# A nanobody against a PadR family regulator

Target, a PadR family transcriptional regulator from Actinomycetota: MPTSDRTAQLRKGVLELAILAVLDRDECYSIEIIDRLGEHPALTATPGTVYPLLARLDKAEKVATRWAEAPGGPPRKYYRLTDEGRAALAEGSTAWTALSGAMHHILHLEGTE

Starting nanobody: EVQLVESGGGLVQPGGSLTLSCAASGFTFSSSSFAWYRQAPGKKRELVAGIFPGDEINYMDSVKGRFTISRDNAKNSVYLQMNSLRAEDTAVYYCARFIYEDGSDDAKDISWGQGTLVTVSS

A model of the two together, with the target as the first chain:
């Protein structure tokens, strides 16, 4: 039986939303997405976590992909938000705001900046 | 040993056609991605067309509608059908092979052929 990592469980629940938010700014390839997430230590993710999430978003048509030449290397797969992806981001952002506010209150984090 | 051998280059007039072939050996052909690159004198090597995981195909804008990349897994070969050739298509054409692991967009192995010259001239 694998040992559960509570931080990993919490992070996995929000990483899909975070990926959508990264892509809302610009089209990115996977390593760029991983780097952007890693700017926030709590959102740091590995390729083994990010690639399955990207595949799920692609299957759900929330992102679209294209292969293109990349600077200094082999061609890369670029991801961009679709209209469905933008809708999912908006819905997810609203849900996160409500959830995070409730959790902040319940965990007695009120007044913390 | 990985080998990529291009053939089919030559001299052709503008508006003409050529088919380039890339015979591949020394690896599992069906699990590989392939591309054609070209390099004109004094210019950087540029991606012309590629077949990527999931059989996704990409073309550079200037060749769309004129060039077709394909592969034949039974013959371990990749092709570039070039139609409506222009003087600007004159270059050495290279076959390249890439491996992308499942779910990855990061290539692990890159192999190059030695190239075949295409000259489009009156």
């Amino acid at each position: 039986m694998p040992t559960s990592d509570r931080t990993a469980q919490l992070r996995k629940g929000v990483l899909e939303l975070a990926i959508l938010a990264v892509l809302d700014r610009d089209e990115c390839y996977s390593i760029e997405i991983i780097d952007r997430l890693g700017e926030h230590p709590a959102l740091t993710a590995t390729p083994g976590t990010v690639y399955p999430l990207l595949a799920r978003l692609d299957k759900a048509e929330k992102v679209a992909t294209r292969w293109a030449e990349a600077p200094g290397g082999p061609p890369r797969k670029y991801y961009r938000l679709t209209d469905e992806g933008r809708a999912a981001l908006a819905e997810g952002s609203t849900a996160w705001t409500a959830l995070s506010g409730a959790m902040h209150h319940i965990l007695h984090l009120e007044g913390t900046e | 040993e990985v080998q990529l051998v291009e053939s089919g280059g030559g001299l052709v007039q503008p508006g003409g056609s050529l088919t380039l072939s890339c015979a591949a050996s020394g690896f599992t052909f069906s699990s590989s991605s392939f591309a054609w690159y070209r390099q004109a004198p004094g210019k950087k090597r540029e991606l012309v067309a590629g077949i990527f995981p999931g059989d996704e195909i990409n073309y550079m804008d200037s060749v769309k509608g004129r060039f077709t990349i394909s592969r034949d897994n039974a013959k371990n070969s990749v092709y570039l059908q070039m139609n409506s050739l222009r003087a600007e298509d004159t270059a050495v054409y290279y076959c390249a092979r890439f491996i992308y692991e499942d779910g990855s967009d990061d290539a692990k192995d890159i192999s190059w052929g030695q190239g075949t010259l295409v000259t489009v001239s009156s």

The site spans the target's strand residues Trp67, Arg76 and Lys77, loop residues Glu69, Pro74 and Pro75, and helical residues Ser30, Ile31 and Tyr51. The nanobody meets it mainly through CDR2 and CDR3. All structures and binding changes are computed predictions, with nothing measured at the bench.

Numbering is sequential along each chain, without an antibody scheme. Each trial mutates the working design, the best nanobody so far, which stays unchanged unless mutations are kept.

## CDR2 and CDR3 across the site

Trial 1 puts tyrosine in place of Asn58, which hydrogen-bonds to the backbone of target Trp67, and leucine in place of Gly103, which grazes target Tyr51. The pair is flagged as probably much looser than the working design. No reliable pose emerges to show why.

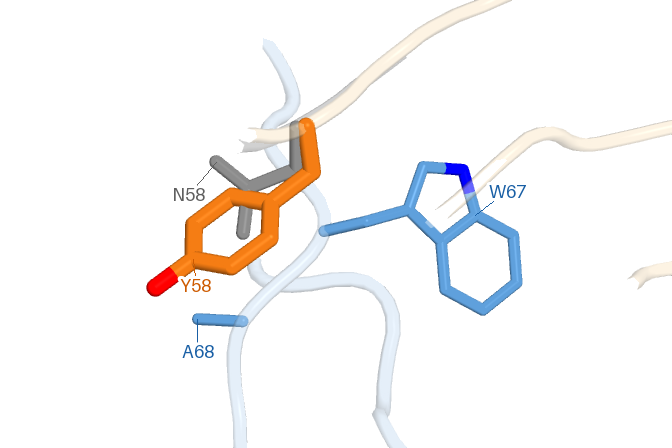
Tyrosine in place of Asn58, overlaid on the earlier pose near target Trp67 and Ala68, with the old side chain gray, the new orange and the target's residues blue. Each close-up shows one of several predicted models, with close polar atoms joined by dashes; the description keeps to bonds found in a majority of the models.

Trial 2 puts isoleucine in place of Asp105 and leucine in place of Ile110. Asp105 hydrogen-bonds to target Ser30 and rests against Trp67 and Lys77, while Ile110 has no steady contact. Predicted binding deteriorates. The pose is uncertain, but isoleucine's inability to make side-chain hydrogen bonds may contribute.

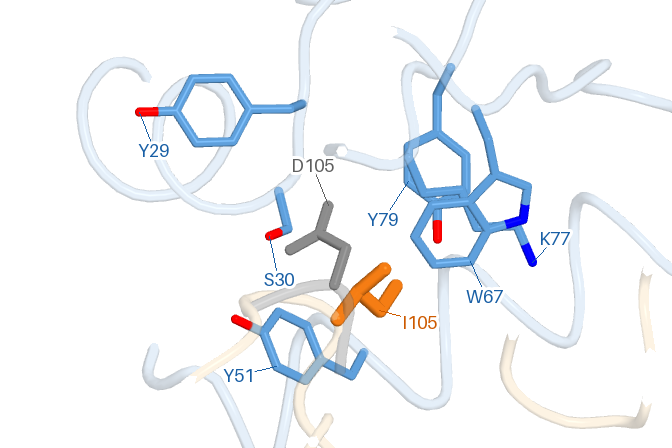
Isoleucine in place of Asp105, near target Ser30, Trp67 and Lys77.

Trial 3 puts serine in place of Phe52, glycine in place of Ser104 and threonine in place of Ala107. On the target, the first touches Trp67 and Pro75, the second Tyr51 and the third Pro74. The model says the interface weakens greatly, and offers no dependable pose. Lost aromatic packing is one possible cause.

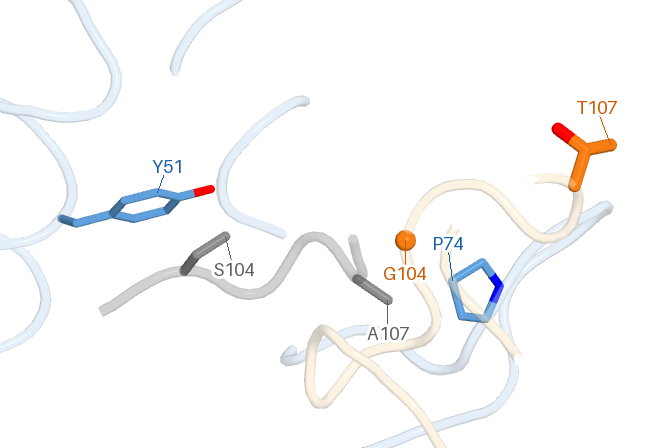
Glycine in place of Ser104 and threonine in place of Ala107, overlaid on the earlier pose near target Tyr51 and Pro74.

Trial 4 puts phenylalanine in place of Pro53 and tryptophan in place of Asn58, changing two contacts with target Trp67. This is flagged as probably looser. The pose is unresolved, though two large rings might crowd the target's strand.

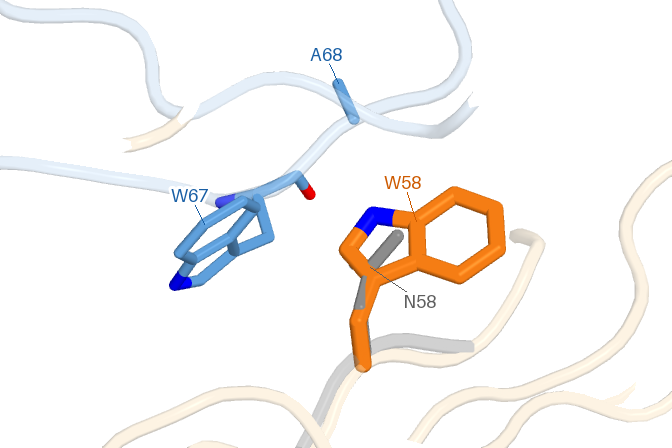
Tryptophan in place of Asn58, overlaid on the earlier pose near target Trp67 and Ala68.

Trial 5 puts proline in place of Glu101, which has no lasting target contact. Predicted binding holds about steady, and the mutation is not kept. Proline finds no partner either, which probably explains the indifference.

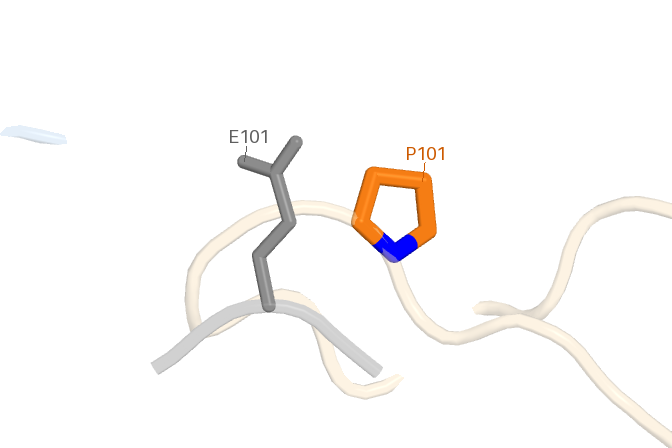
Proline in place of Glu101, with no target residue close enough to draw.

Trial 6 puts arginine in place of Glu56, valine in place of Asn58 and phenylalanine in place of Ser104. Glu56 and Asn58 hydrogen-bond to target Trp67, and Ser104 touches target Tyr51. The model says the interface weakens sharply. Without a trustworthy pose, the cause stays open.

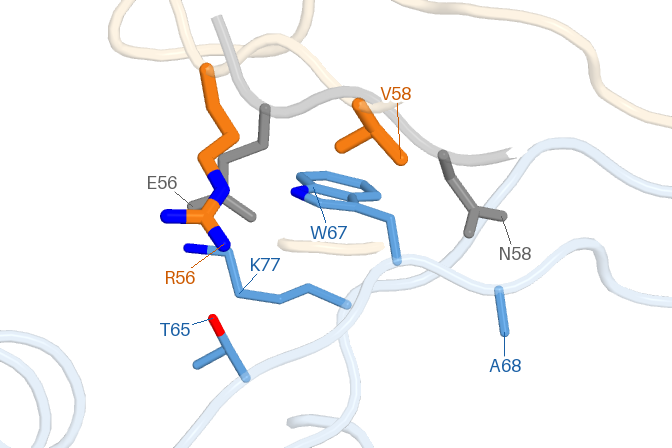
Arginine in place of Glu56 and valine in place of Asn58, near target Thr65, Trp67 and Lys77.

## CDR3 beside target Ser30, Tyr51 and Lys77

Trial 7 puts serine in place of Asp105, the neighbor of target Ser30, Trp67 and Lys77. It is flagged as probably tighter, and Ser105 is kept. Serine touches target Tyr29 and hydrogen-bonds to Ser30 and Lys77 through both side chain and backbone. Binder Gly103 gains a backbone hydrogen bond to target Tyr79, while binder Asp106 leaves target Ile31. The smaller side chain likely lets the loop settle closer.

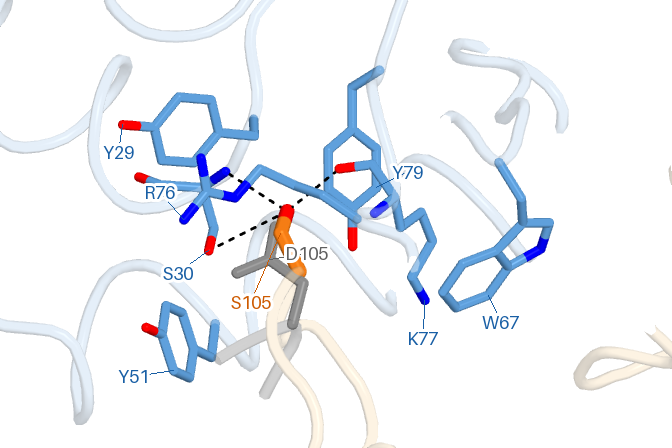
Serine in place of Asp105, near target Tyr29, Ser30 and Lys77.

Trial 8 puts asparagine in place of Gly103, whose backbone bonds to target Tyr79. Computed binding deteriorates. Asparagine leans on target Tyr51 instead, and binder Ser105 loses the bonds from its own backbone to target Ser30 and Lys77. A side chain here appears to unseat the neighboring residues.

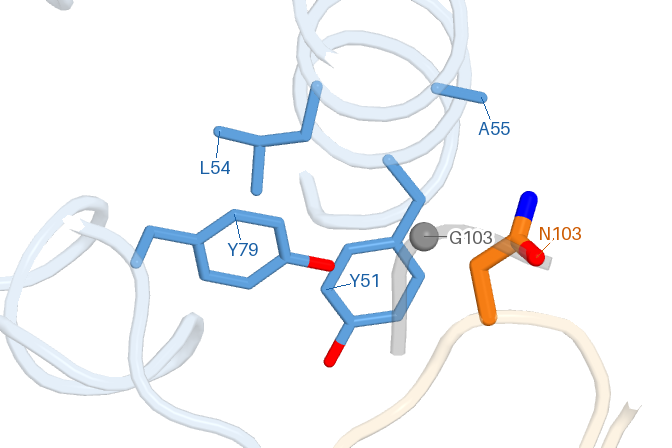
Asparagine in place of Gly103, near target Tyr51 and Tyr79.

Trial 9 puts threonine in place of Pro53, which contacts target Trp67, and asparagine in place of Ser105, which bonds to target Ser30 and Lys77. The model says the interface weakens greatly. Thr53 only brushes its partner, and Asn105 merely rests on target Lys77. Despite gains elsewhere, including a salt bridge from binder Glu56 to that lysine, the bond to target Tyr79 and binder Asp106's salt bridge to target Arg76 disappear. Disruption of CDR3's polar network is a plausible cause.

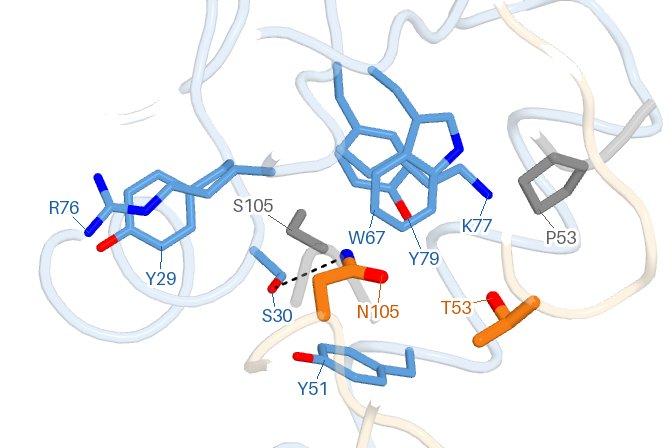
Asparagine in place of Ser105 and threonine in place of Pro53, near target Ser30, Trp67 and Lys77.

## Around the target's Trp67 strand

Trial 10 puts tryptophan in place of Glu56 and leucine in place of Asn58, replacing two hydrogen-bond partners of target Trp67. The pair is flagged as probably tighter, and both are kept. Trp56 lies against target Arg66 and Trp67, Leu58 against target Ala68 and Pro75, and binder Met60 reaches target Glu69. Nonpolar packing seems to outweigh the lost bonds.

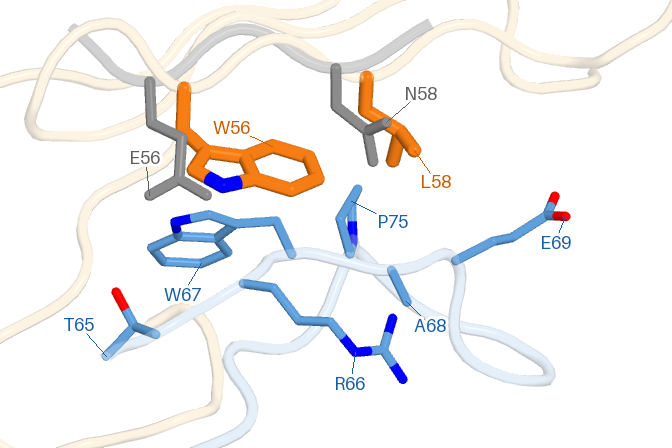
Tryptophan in place of Glu56 and leucine in place of Asn58, near target Arg66, Trp67, Ala68 and Pro75.

Trial 11 puts glutamate back in place of Trp56, which contacts target Arg66 and Trp67. Predicted binding holds about steady, so Trp56 stays. Glutamate recovers its hydrogen bond to target Trp67, which binder Leu58 now also touches. This points to leucine as the source of the previous gain.

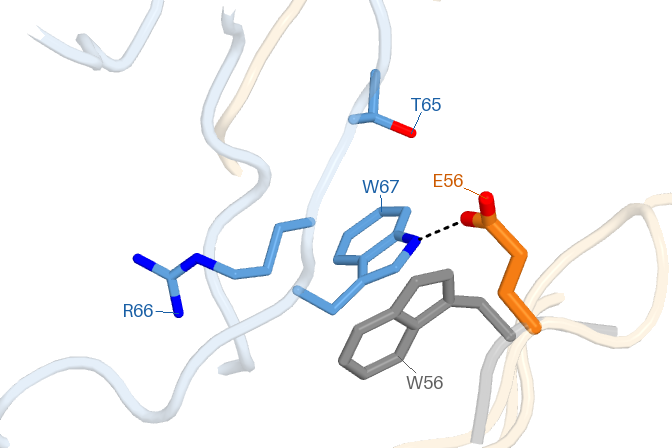
Glutamate in place of Trp56, near target Thr65, Arg66 and Trp67.

Trial 12 again puts glutamate in place of Trp56, now with glycine in place of Ser104, which touches target Tyr51, and valine in place of Ile110, which by now touches target Pro74. The model says the interface strengthens, and all three are kept. Glu56 hydrogen-bonds to target Thr65 and Trp67, Gly104 and Val110 make only faint contact, and binder Glu101 meets target Tyr51. Since glutamate alone changes little, one or both smaller residues may help CDR3 fit.

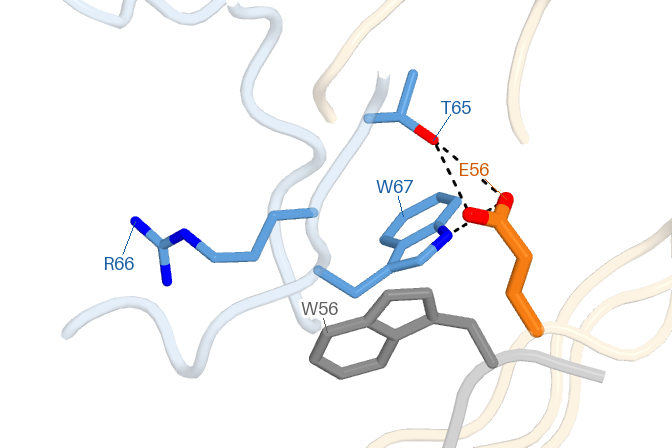
Glutamate in place of Trp56, beside target Thr65, Arg66 and Trp67.

## The CDR3 tip near target Tyr51 and Tyr79

Trial 13 puts tyrosine in place of Asp102, valine in place of Gly103 and phenylalanine in place of Gly104. Gly103 bonds to target Tyr79, and its neighbors skim the surface around target Tyr51. The set is flagged as probably far looser. No reliable pose results, but this much bulk may not fit the turn.

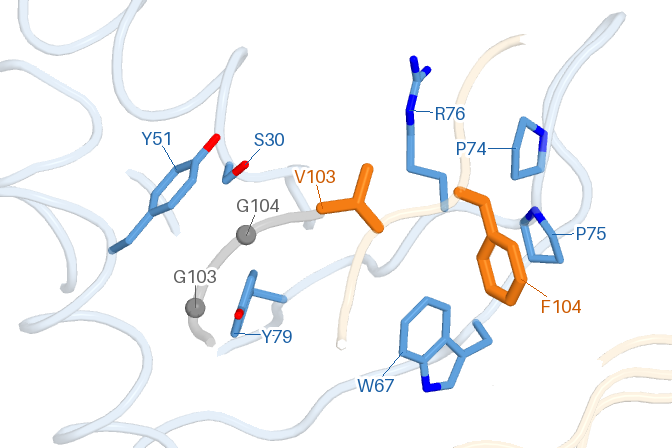
Phenylalanine in place of Gly104 and valine in place of Gly103, overlaid on the earlier pose near target Tyr51, Trp67 and Tyr79.

Trial 14 puts arginine in place of Glu101, proline in place of Asp102 and threonine in place of Gly103. On the target, the old residues respectively touch Tyr51, graze Tyr51 and Ala55, and bond to Tyr79. Predicted binding deteriorates sharply. Arg101 and Thr103 both meet target Tyr51, Pro102 has no steady partner, and the Tyr79 bond survives. However, the salt bridge to target Arg76 and binder Glu56's bond to target Trp67 vanish, suggesting that a reshaped loop disturbs distant contacts.

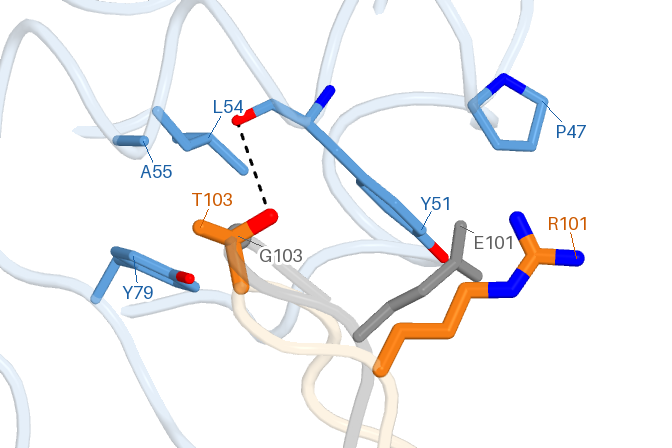
Threonine in place of Gly103 and arginine in place of Glu101, near target Tyr51 and Tyr79.

Trial 15 puts aspartate in place of Ser105, the partner of target Ser30 and Lys77, and tyrosine in place of Asp106, which pairs with target Arg76. The model says the interface weakens greatly. Asp105 retains several hydrogen bonds and Tyr106 lies against target Tyr29 and Ile31, but the salt bridge and the bond to target Tyr79 are gone. Extra packing apparently cannot replace them.

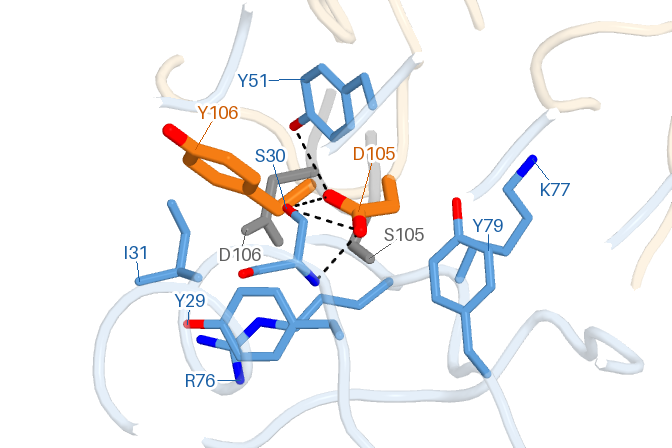
Aspartate in place of Ser105 and tyrosine in place of Asp106, near target Tyr29, Ser30, Ile31 and Arg76.

Trial 16 puts tyrosine in place of Phe52, leucine in place of Gly103 and aspartate in place of Gly104. Phe52 contacts target Trp67 and Pro75, and both glycines sit by target Tyr79. This is flagged as probably much looser. The pose is too uncertain to explain it, although crowding at the glycines would fit earlier trials.

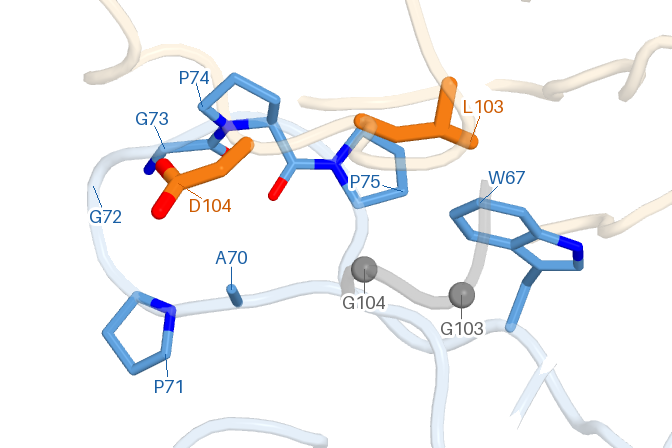
Leucine in place of Gly103 and aspartate in place of Gly104, overlaid on the earlier pose near target Trp67, Pro74 and Pro75.

## The whole interface

The best design comes from trial 12: EVQLVESGGGLVQPGGSLTLSCAASGFTFSSSSFAWYRQAPGKKRELVAGIFPGDEILYMDSVKGRFTISRDNAKNSVYLQMNSLRAEDTAVYYCARFIYEDGGSDAKDVSWGQGTLVTVSS

It differs from the start at Leu58, Gly104, Ser105 and Val110, and is predicted to bind far better, with a confidently modelled interface.

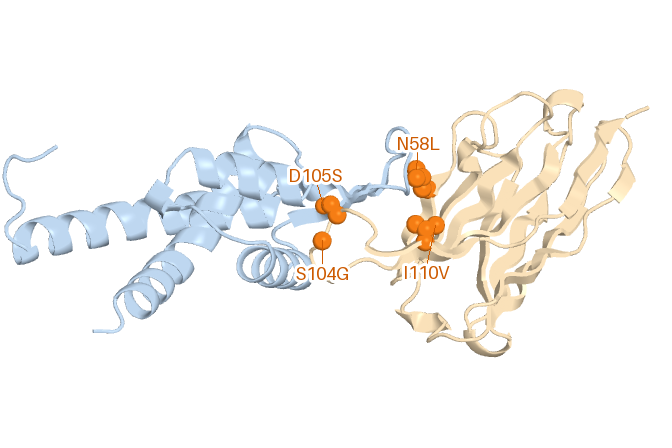
The final complex, with the target pale blue, the binder pale orange and side chains that differ from the start as orange spheres.

The predictions favor a nonpolar face over the target's Trp67, Pro74 and Pro75, supplied by binder Leu47, Phe52, Phe98, Tyr100 and Ala107, though none is tested alone. Beside it, they favor leucine at binder position 58, against target Trp67 and Ala68. Binder position 56 accepts glutamate or tryptophan.

In CDR3, they favor small residues and well-placed polar groups: glycine at 103 bonding to target Tyr79, serine at 105 bonding to target Ser30 and Lys77, and aspartate at 106 pairing with target Arg76. Binder Gly104 and Val110 are supported only in combination. The predictions argue against a side chain at 103 or a larger residue than serine at 105. Aromatic rings at 58, 104 and 106 also look unfavorable, though that evidence comes only from combined mutations.